Substitutions in a nanobody designed against PqqD

The starting design is a 116-residue nanobody modelled against the strands and adjoining loops of coenzyme PQQ synthesis protein D (PqqD).

Target sequence: MSTEFITDEVLIMQSEGFLVSDMDGEKVMLSIDNGKYYNLGRIGGRIWELASTPITVGGMVERLVEEYDIEPDACEQQVQRFLRQLADEGLVQVKKA

Starting nanobody: QVQLQESGGGLVQAGGSLRLSCVASGRTSSYTIFVWFRQAPGKERKFVAAIIGGPTAYAESVKGRFTISRDNAKNTVHLQMNSLKPEDTAVYYCHSYDFASKESYWGKGTQVTVSS

Computed backbone of the complex, before any changes:
């Protein structure tokens, strides 16, 4: 997985192979394959949820800006950073649209 | 701190069943979960089963044969192991993990030996 900027030419979607639960509004996950634990937090958990169906970064940003008090450019920077982390850990997949 | 004590291991013939228990003592939180791992001789420790609140997950090699459950009143986690196979032979470890503090604790393990 690349640390490159993710363009809207690709779709993001959840990977399988994780046990997922909500603990006090924070999304927590356990990898079935390697036993690693992940706490995505509240906003990170929402980003992961938005990828339950294929979605672009632009689509995520639109939804998050509506849901949270965050400036659109700042939102995209956070989404880009978090998605690169998720992709590096294999929690999401990046596919051409 | 959390202390974990496993029990219920032993020698059983293939096709048999065992029920493992893990009793947790000490302070746990609403973020504390329990996981079973196992380690065969000369191999790395591998995930077996977990329960996080209500949801459960299993390694593919044990699906349909093993069942994890939790008794919150007794602070105990169980692993029911049915249709045991020689490849299930391992030391089984109870592991606790807290998603908030990231603290983890391991039990000393219980030996399960499945003869053919």
């Amino acid at each position: 997985m690349s640390t490159e900027f993710i363009t809207d030419e690709v779709l993001i979607m959840q990977s399988e192979g994780f046990l997922v639960s909500d603990m006090d509004g924070e999304k927590v996950m356990l990898s079935i394959d390697n036993g690693k634990y992940y706490n995505l937090g509240r906003i990170g958990g929402r980003i992961w949820e938005l990828a339950s169906t294929p979605i672009t970064v632009g689509g995520m940003v639109e939804r998050l800006v509506e849901e949270y008090d965050i400036e659109p450019d700042a939102c995209e920077q956070q989404v880009q950073r978090f998605l690169r982390q998720l992709a590096d850990e294999g929690l999401v997949q990046v596919k051409k649209a | 701190q959390v202390q974990l004590q496993e029990s219920g291991g032993g020698l059983v013939q293939a096709g048999g069943s065992l029920r493992l228990s893990c009793v947790a003592s000490g302070r746990t939180s609403s973020y504390t979960i329990f996981v079973w791992f196992r380690q065969a001789p000369g191999k790395e420790r591998k995930f077996v089963a977990a329960i996080i609140g209500g949801p459960t997950a299993y390694a593919e090699s044990v699906k349909g044969r093993f069942t994890i459950s939790r008794d919150n009143a007794k602070n105990t986690v169980h692993l029911q192991m049915n249709s045991l196979k020689p490849e299930d032979t391992a030391v089984y470890y109870c592991h606790s993990y807290d998603f908030a503090s990231k603290e983890s604790y391991w039990g000393k393990g219980t030996q399960v030996t499945v003869s053919s």

All structures and outcomes here are computed, and none has been confirmed by experiment. Numbering is sequential along each chain, not by an antibody scheme, and residues belong to the nanobody unless marked as the target's.

In CDR1, Tyr31 lies against target Met23 and Asp24, Ile33 against target Met23 and Tyr37, and Val35 against target Tyr37. Framework Phe47 covers target Leu30 and Ile32. In CDR2, Ile52 meets target Leu19, Ser21 and Met23, while Ala57 meets target Leu19 and Ile32. His95, Tyr97 and Phe99 of CDR3 gather around target Tyr37. This design is the first template, meaning the best design so far, from which each mutant is made and against which it is judged.

1. The mutant has valine in place of both Ile52 and Tyr58. Ile52 rests on target Leu19, Ser21 and Met23, and Tyr58 grazes target Ile32. Following these substitutions, the complex is predicted to be about equally stable. The shorter Val52 loses target Met23 but makes a backbone hydrogen bond to target Ser21, perhaps an even trade. Val58 still grazes target Ile32. The template stays.

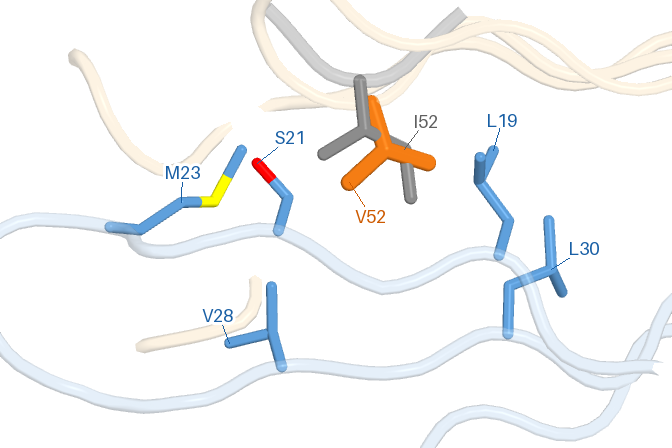
Valine in place of Ile52 near target Leu19, Ser21 and Met23, with the old side chain gray, the new one orange and target residues blue. Here and below, any dashes link polar atoms that lie close in one sampled model; some don't hold up in repeat predictions, and the text doesn't count them.

2. Phenylalanine goes in place of Ala50 and aspartate in place of Pro55, both in CDR2. Ala50 lightly touches target Leu19 and Leu30, and Pro55 skims target Leu19, Val20 and Ser21. When the pair is modelled, the complex is destabilized. No reliable pose emerges, so crowding by the new ring is only a guess. Neither substitution is kept.

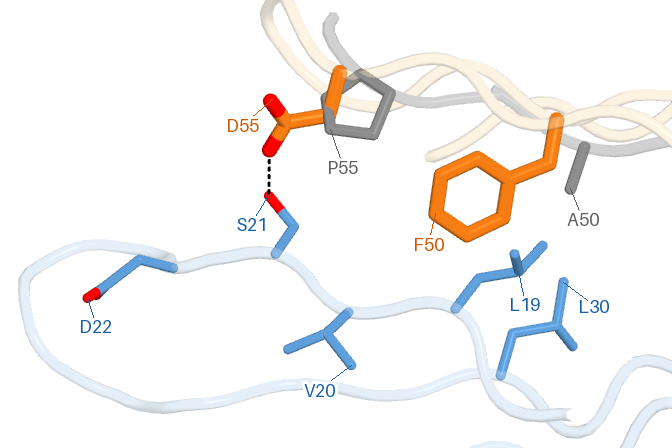
Aspartate in place of Pro55 and phenylalanine in place of Ala50, with target Leu19, Val20, Ser21 and Leu30.

3. This mutant has glutamine in place of Ser30, a CDR1 residue that brushes target Met23 and Asp24, and phenylalanine in place of Tyr97, which leans on target Tyr37. Predicted recognition of the target is poorer than in the template, which stays. Gln30 finds no lasting contact, Phe97 still meets target Tyr37, and Phe99 loses target Tyr38. Either the longer side chain or the missing hydroxyl could be responsible.

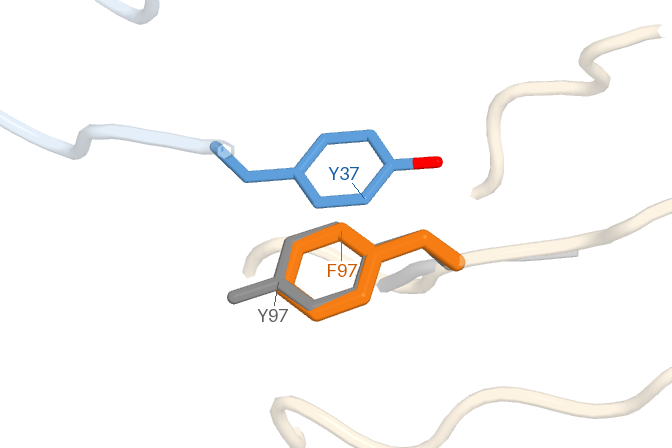
Phenylalanine in place of Tyr97, beside target Tyr37.

4. Asparagine goes in place of Ser30, at the edge of target Met23 and Asp24, and histidine in place of Phe99, which spans target Met23, Val28, Met29, Tyr37 and Tyr38. Versus the template, this mutant is predicted to be much the weaker binder, and it is dropped. Its pose is uncertain, but a polar imidazole plausibly suits that largely hydrophobic patch poorly.

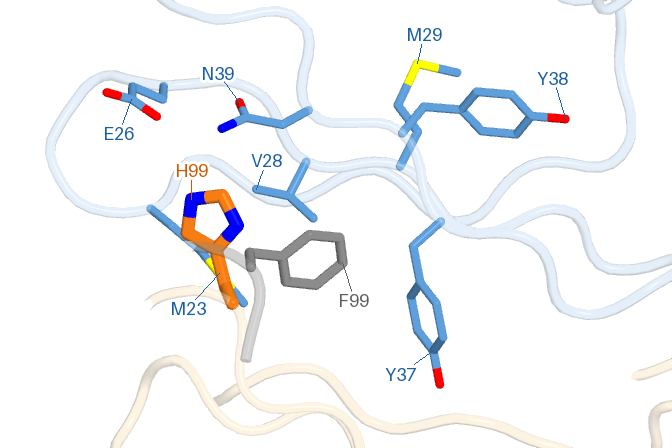
Histidine in place of Phe99, among target Met23, Val28, Met29, Tyr37 and Tyr38.

5. The mutant has phenylalanine in place of Ser30 and alanine in place of Pro55. The serine brushes target Met23 and Asp24, and the proline skims target Leu19 to Ser21. The mutant is expected to gain affinity and becomes the template. Phe30 settles against target Met23, and Ala55 grazes target Leu19 and Val20. Ile33 gains target Leu30, while Val35 loses target Tyr37 and Phe99 loses target Tyr38. Added hydrophobic contact or a CDR2 backbone freed from proline could explain the gain.

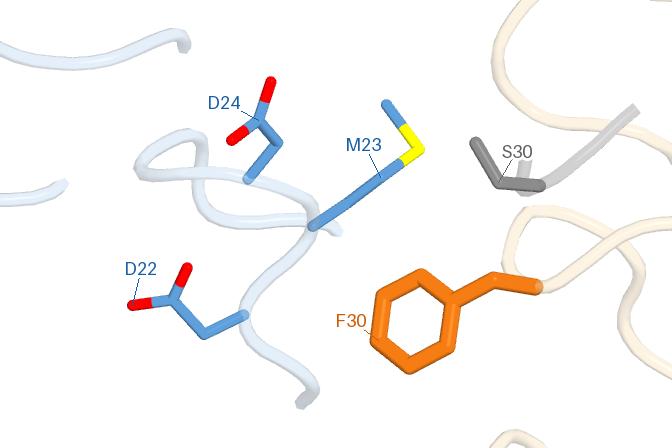
Phenylalanine in place of Ser30, with target Asp22, Met23 and Asp24.

6. In CDR3, glycine goes in place of Tyr97, which lies on target Tyr37, and proline in place of Ala100, which has no regular target partner. Following these substitutions, the modelled complex is far less stable, and the template stays. No dependable pose is found. Losing the ring may cost packing, and either new residue could reshape the loop.

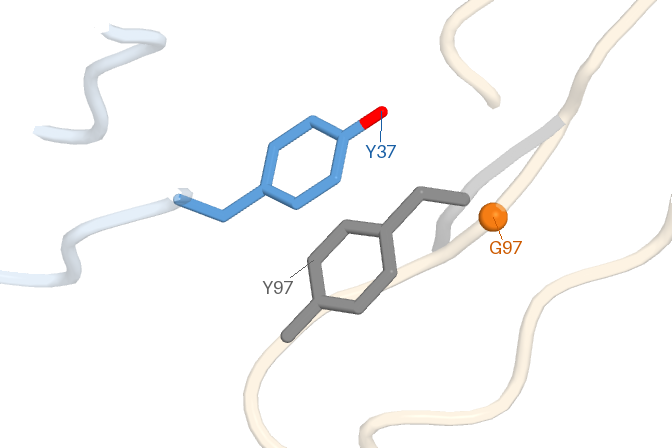
Glycine in place of Tyr97 near target Tyr37, with the mutant laid onto the template's pose.

7. This mutant has tyrosine in place of Phe30, which contacts target Met23, and leucine in place of Phe99, which contacts target Met23, Val28, Met29 and Tyr37. When it is modelled, the complex is strongly destabilized, so it is set aside. The nanobody cannot be placed with confidence. Leucine is hydrophobic but lacks a flat ring, which may matter at position 99.

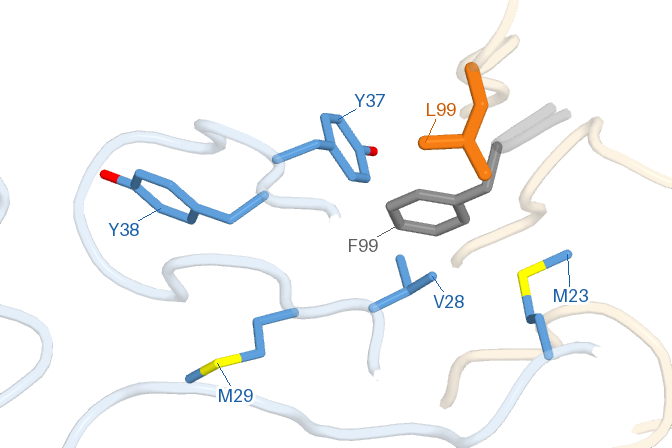
Leucine in place of Phe99, with target Met23, Val28, Met29 and Tyr37.

8. Tryptophan goes in place of Tyr31, which lies against target Met23 and Asp24, and aspartate in place of Ala55, which grazes target Leu19 and Val20. In this mutant, predicted recognition is improved over the template, and both substitutions are carried forward. Trp31 keeps the old contacts and extends to target Glu26 and Val28, while Asp55 sits against target Ser21 and hydrogen-bonds to it. Target Met23 gains Ile52 as a partner and loses Phe99. The broader indole and the new hydrogen bond may both contribute.

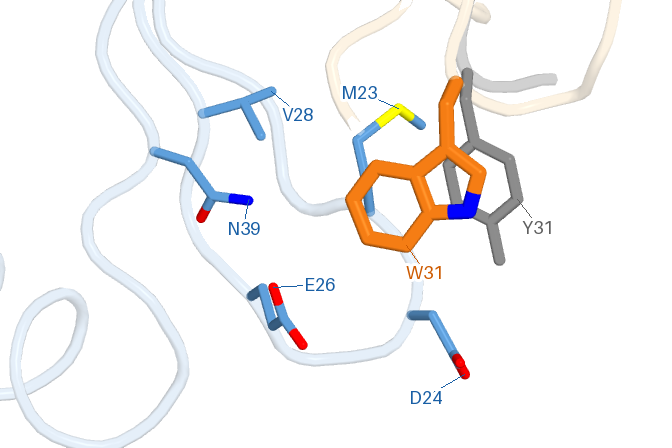
Tryptophan in place of Tyr31, with target Met23, Asp24, Glu26 and Val28.

9. The mutant has tryptophan in place of Ile52, which rests on target Leu19 and Met23, and glutamine in place of Asp55, the partner of target Ser21. Versus the template, it is predicted to be a far weaker binder and is not kept. Both new residues hydrogen-bond to target Ser21, Phe47 gains target Leu19, and Phe99 regains target Met23. However, Trp31, Ile33 and Phe99 lose target Val28, Leu30 and Met29, respectively. Extra bulk in CDR2 may disturb hydrophobic packing across the interface.

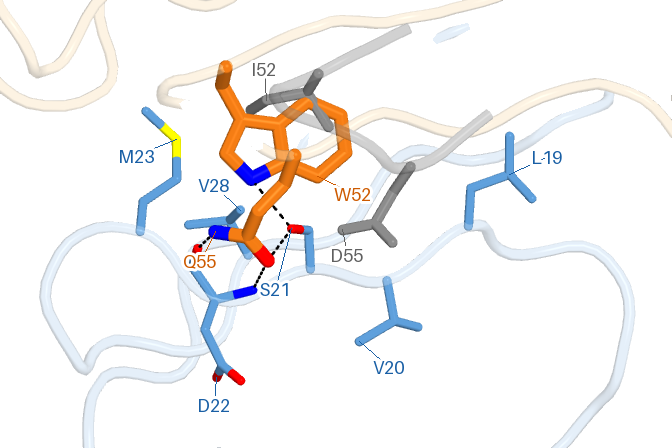
Tryptophan in place of Ile52 and glutamine in place of Asp55, with target Leu19, Ser21 and Met23.

10. Asparagine goes in place of Asp55, which bonds to target Ser21, and leucine in place of Phe99, now on target Val28, Met29, Tyr37 and Tyr38. The mutant is expected to lose much affinity, and the template stays. There is no trustworthy pose to inspect. Leu99 has now fared badly alongside two different substitutions, which casts suspicion on it without isolating it.

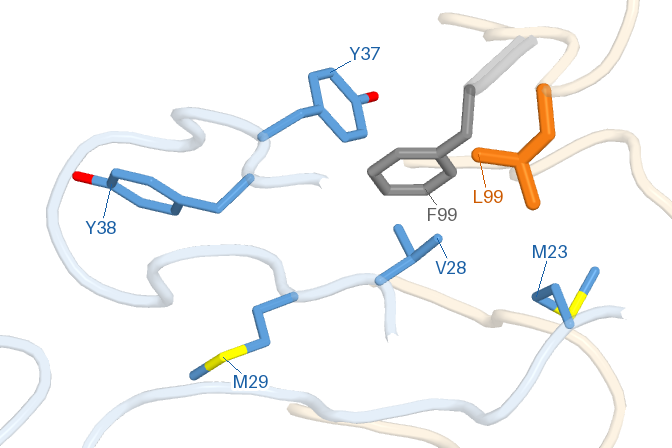
Leucine in place of Phe99, among target Val28, Met29, Tyr37 and Tyr38.

11. This mutant has leucine in place of both Trp31 and Ala57. The tryptophan covers target Met23, Asp24, Glu26 and Val28, and the alanine meets target Leu19 and Ile32. Following these substitutions, the complex is computed to be far less stable, so neither is kept. Leu31 makes no persistent contact, and Leu57 retains only target Leu19. Leucine probably lacks the indole's reach at 31 and may be too bulky at 57.

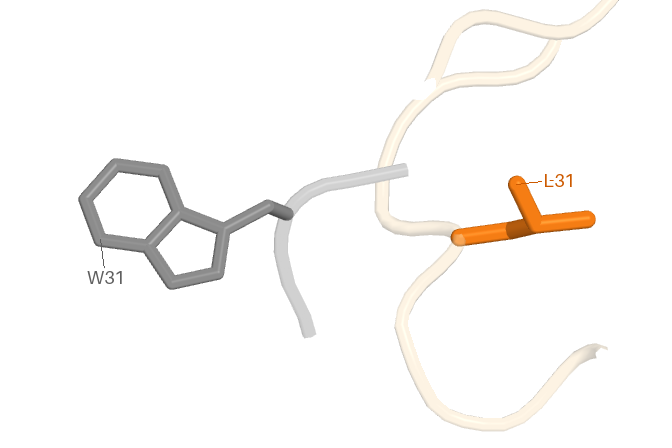
Leucine in place of Trp31, with the template laid onto the mutant's pose and no target residue drawn.

12. Serine returns in place of Phe30, which lies against target Met23. When this single substitution is modelled, the complex is stabilized, and the mutant becomes the template. Ser30 only brushes target Met23, so the contacts do not explain the gain. The ring may be a burden beside Trp31, or the gain in mutant 5 may have come from position 55.

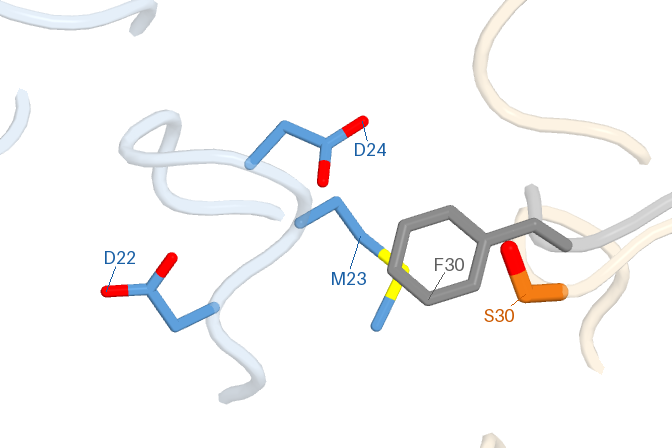
Serine in place of Phe30, with target Asp22, Met23 and Asp24.

13. The only substitution is valine in place of Phe99, which covers target Val28, Met29, Tyr37 and Tyr38. Predicted recognition is far poorer than in the template, which stays. No convincing pose is found, but here the loss belongs to position 99 alone. A short, branched side chain probably cannot span the patch as the ring does.

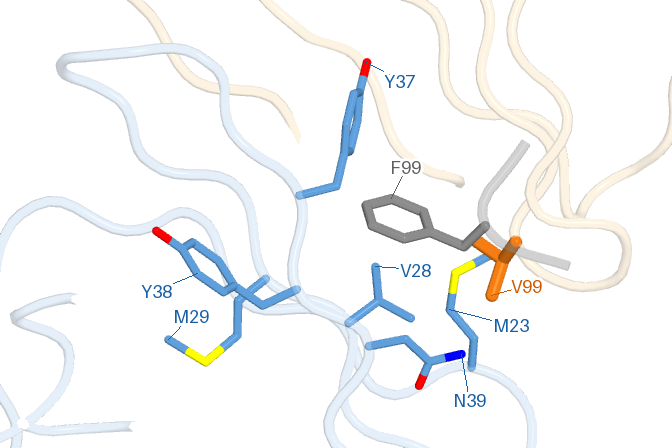
Valine in place of Phe99, with target Val28, Met29, Tyr37 and Tyr38.

14. Leucine goes in place of His95, which both touches and hydrogen-bonds to target Tyr37. Versus the template, the mutant is predicted to be the weaker binder and is dropped. Leu95 has no stable contact with the target. Its side chain cannot form a hydrogen bond, which suggests that the target tyrosine benefits from a polar partner here.

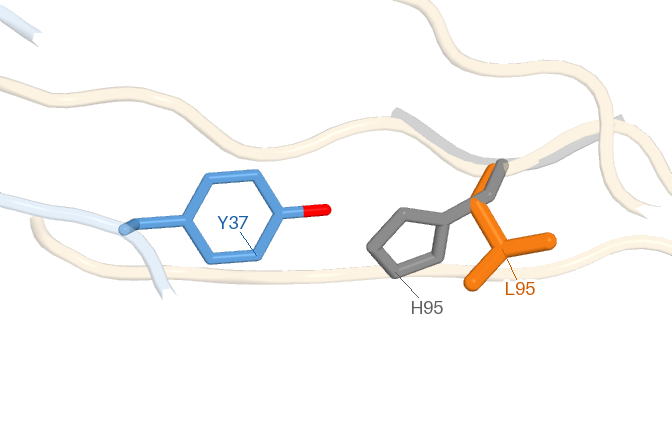
Leucine in place of His95, beside target Tyr37.

15. The mutant has glycine in place of Ala50, which grazes target Leu19 and Leu30, and serine in place of Phe99, which covers target Val28, Met29, Tyr37 and Tyr38. It is expected to lose a great deal of affinity, and the template stays. The nanobody shifts: Ser99 touches target Val28 and hydrogen-bonds to target Ser21, while Gly50 just reaches target Leu19. Ile33 and Ile52 gain target Ser21, and the nanobody's Phe37 meets target Gly35, but Trp31 loses target Asp24, Glu26 and Val28. The Phe99 ring may be what holds the usual orientation.

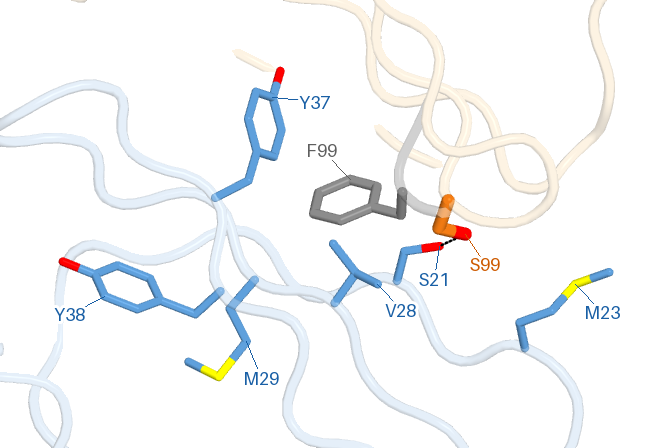
Serine in place of Phe99, with target Ser21, Val28, Met29 and Tyr37.

16. Histidine goes in place of Ser30, which brushes target Met23, and threonine in place of Phe99, which lies across target Val28, Met29, Tyr37 and Tyr38. Following these substitutions, the predicted complex is far less stable, and the mutant is set aside. Its pose is unresolved. Threonine resembles valine in shape and is more polar, so it probably leaves the same patch uncovered.

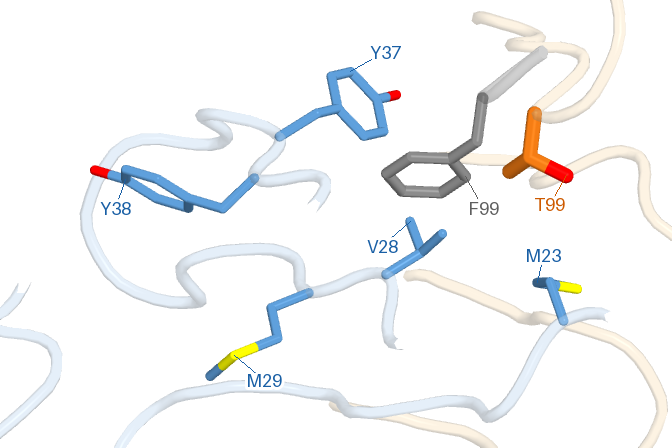
Threonine in place of Phe99, among target Val28, Met29, Tyr37 and Tyr38.

17. This mutant has arginine in place of Ser30, at the edge of target Met23, and valine in place of Ala57, which meets target Leu19 and Ile32. When it is modelled, the complex is destabilized, and the template stays. Arg30 forms a salt bridge with target Asp24 and Val57 keeps both partners, so the contacts do not account for the loss. A peripheral salt bridge may repay little, and valine may fit too tightly.

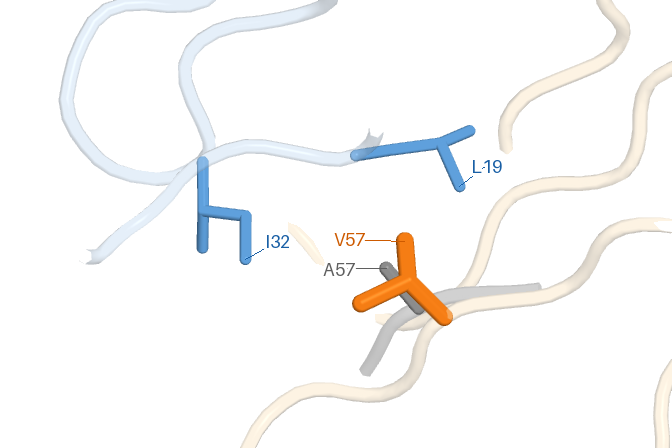
Valine in place of Ala57, with target Leu19 and Ile32.

18. The single substitution is alanine in place of Tyr97, which leans on target Tyr37. Predicted recognition is far poorer than in the template, and the mutant is not kept. Ala97 still contacts target Tyr37, while Trp31 loses target Asp24. A methyl group likely buries much less of the target tyrosine than a ring does.

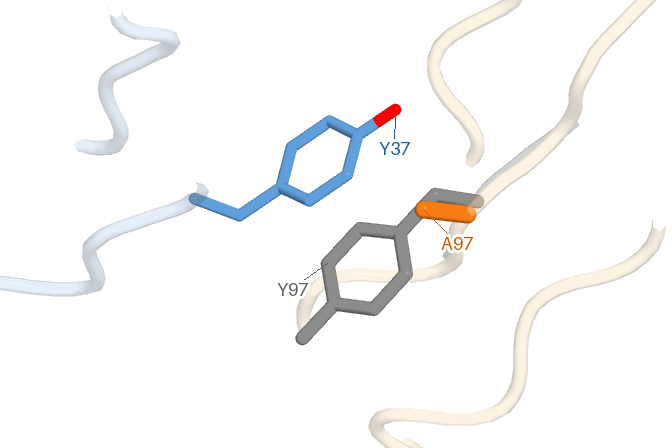
Alanine in place of Tyr97, beside target Tyr37.

The best design overall is mutant 12. It differs from the start by tryptophan in place of Tyr31 and aspartate in place of Pro55. Its predicted binding is far better than that of the starting design, though the interface is modelled with only moderate confidence.

Final nanobody: QVQLQESGGGLVQAGGSLRLSCVASGRTSSWTIFVWFRQAPGKERKFVAAIIGGDTAYAESVKGRFTISRDNAKNTVHLQMNSLKPEDTAVYYCHSYDFASKESYWGKGTQVTVSS

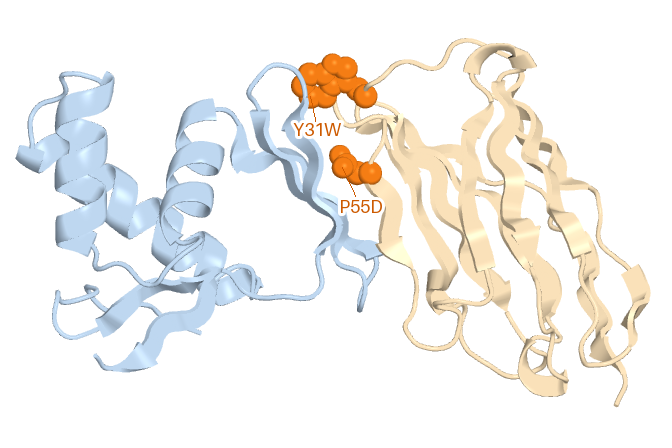
The whole final complex, with the target pale blue, the nanobody pale orange, and the substituted Trp31 and Asp55 side chains as orange spheres.

Against this face of PqqD, the predictions favor broad aromatic side chains supported by well-placed hydrogen bonds. In CDR3 they favor phenylalanine at 99 over target Val28, Met29, Tyr37 and Tyr38, with tyrosine at 97 and a hydrogen-bonding histidine at 95 against target Tyr37. They also favor tryptophan at 31, reaching from target Met23 to Val28, and aspartate at 55, bonding to target Ser21, although these two enter together and share the credit. Hydrophobic Ile33, Phe47, Ile52 and Ala57 complete the interface, and position 52 appears to tolerate valine.

The predictions argue most consistently against replacing Phe99, since every mutant lacking it fares far worse. They also disfavor trimming Tyr97 to alanine, putting leucine at 95, and choosing phenylalanine over serine at 30 beside Trp31. Added bulk at 50, 52 or 57 and leucine at 31 look best avoided too, though that evidence comes only from paired substitutions.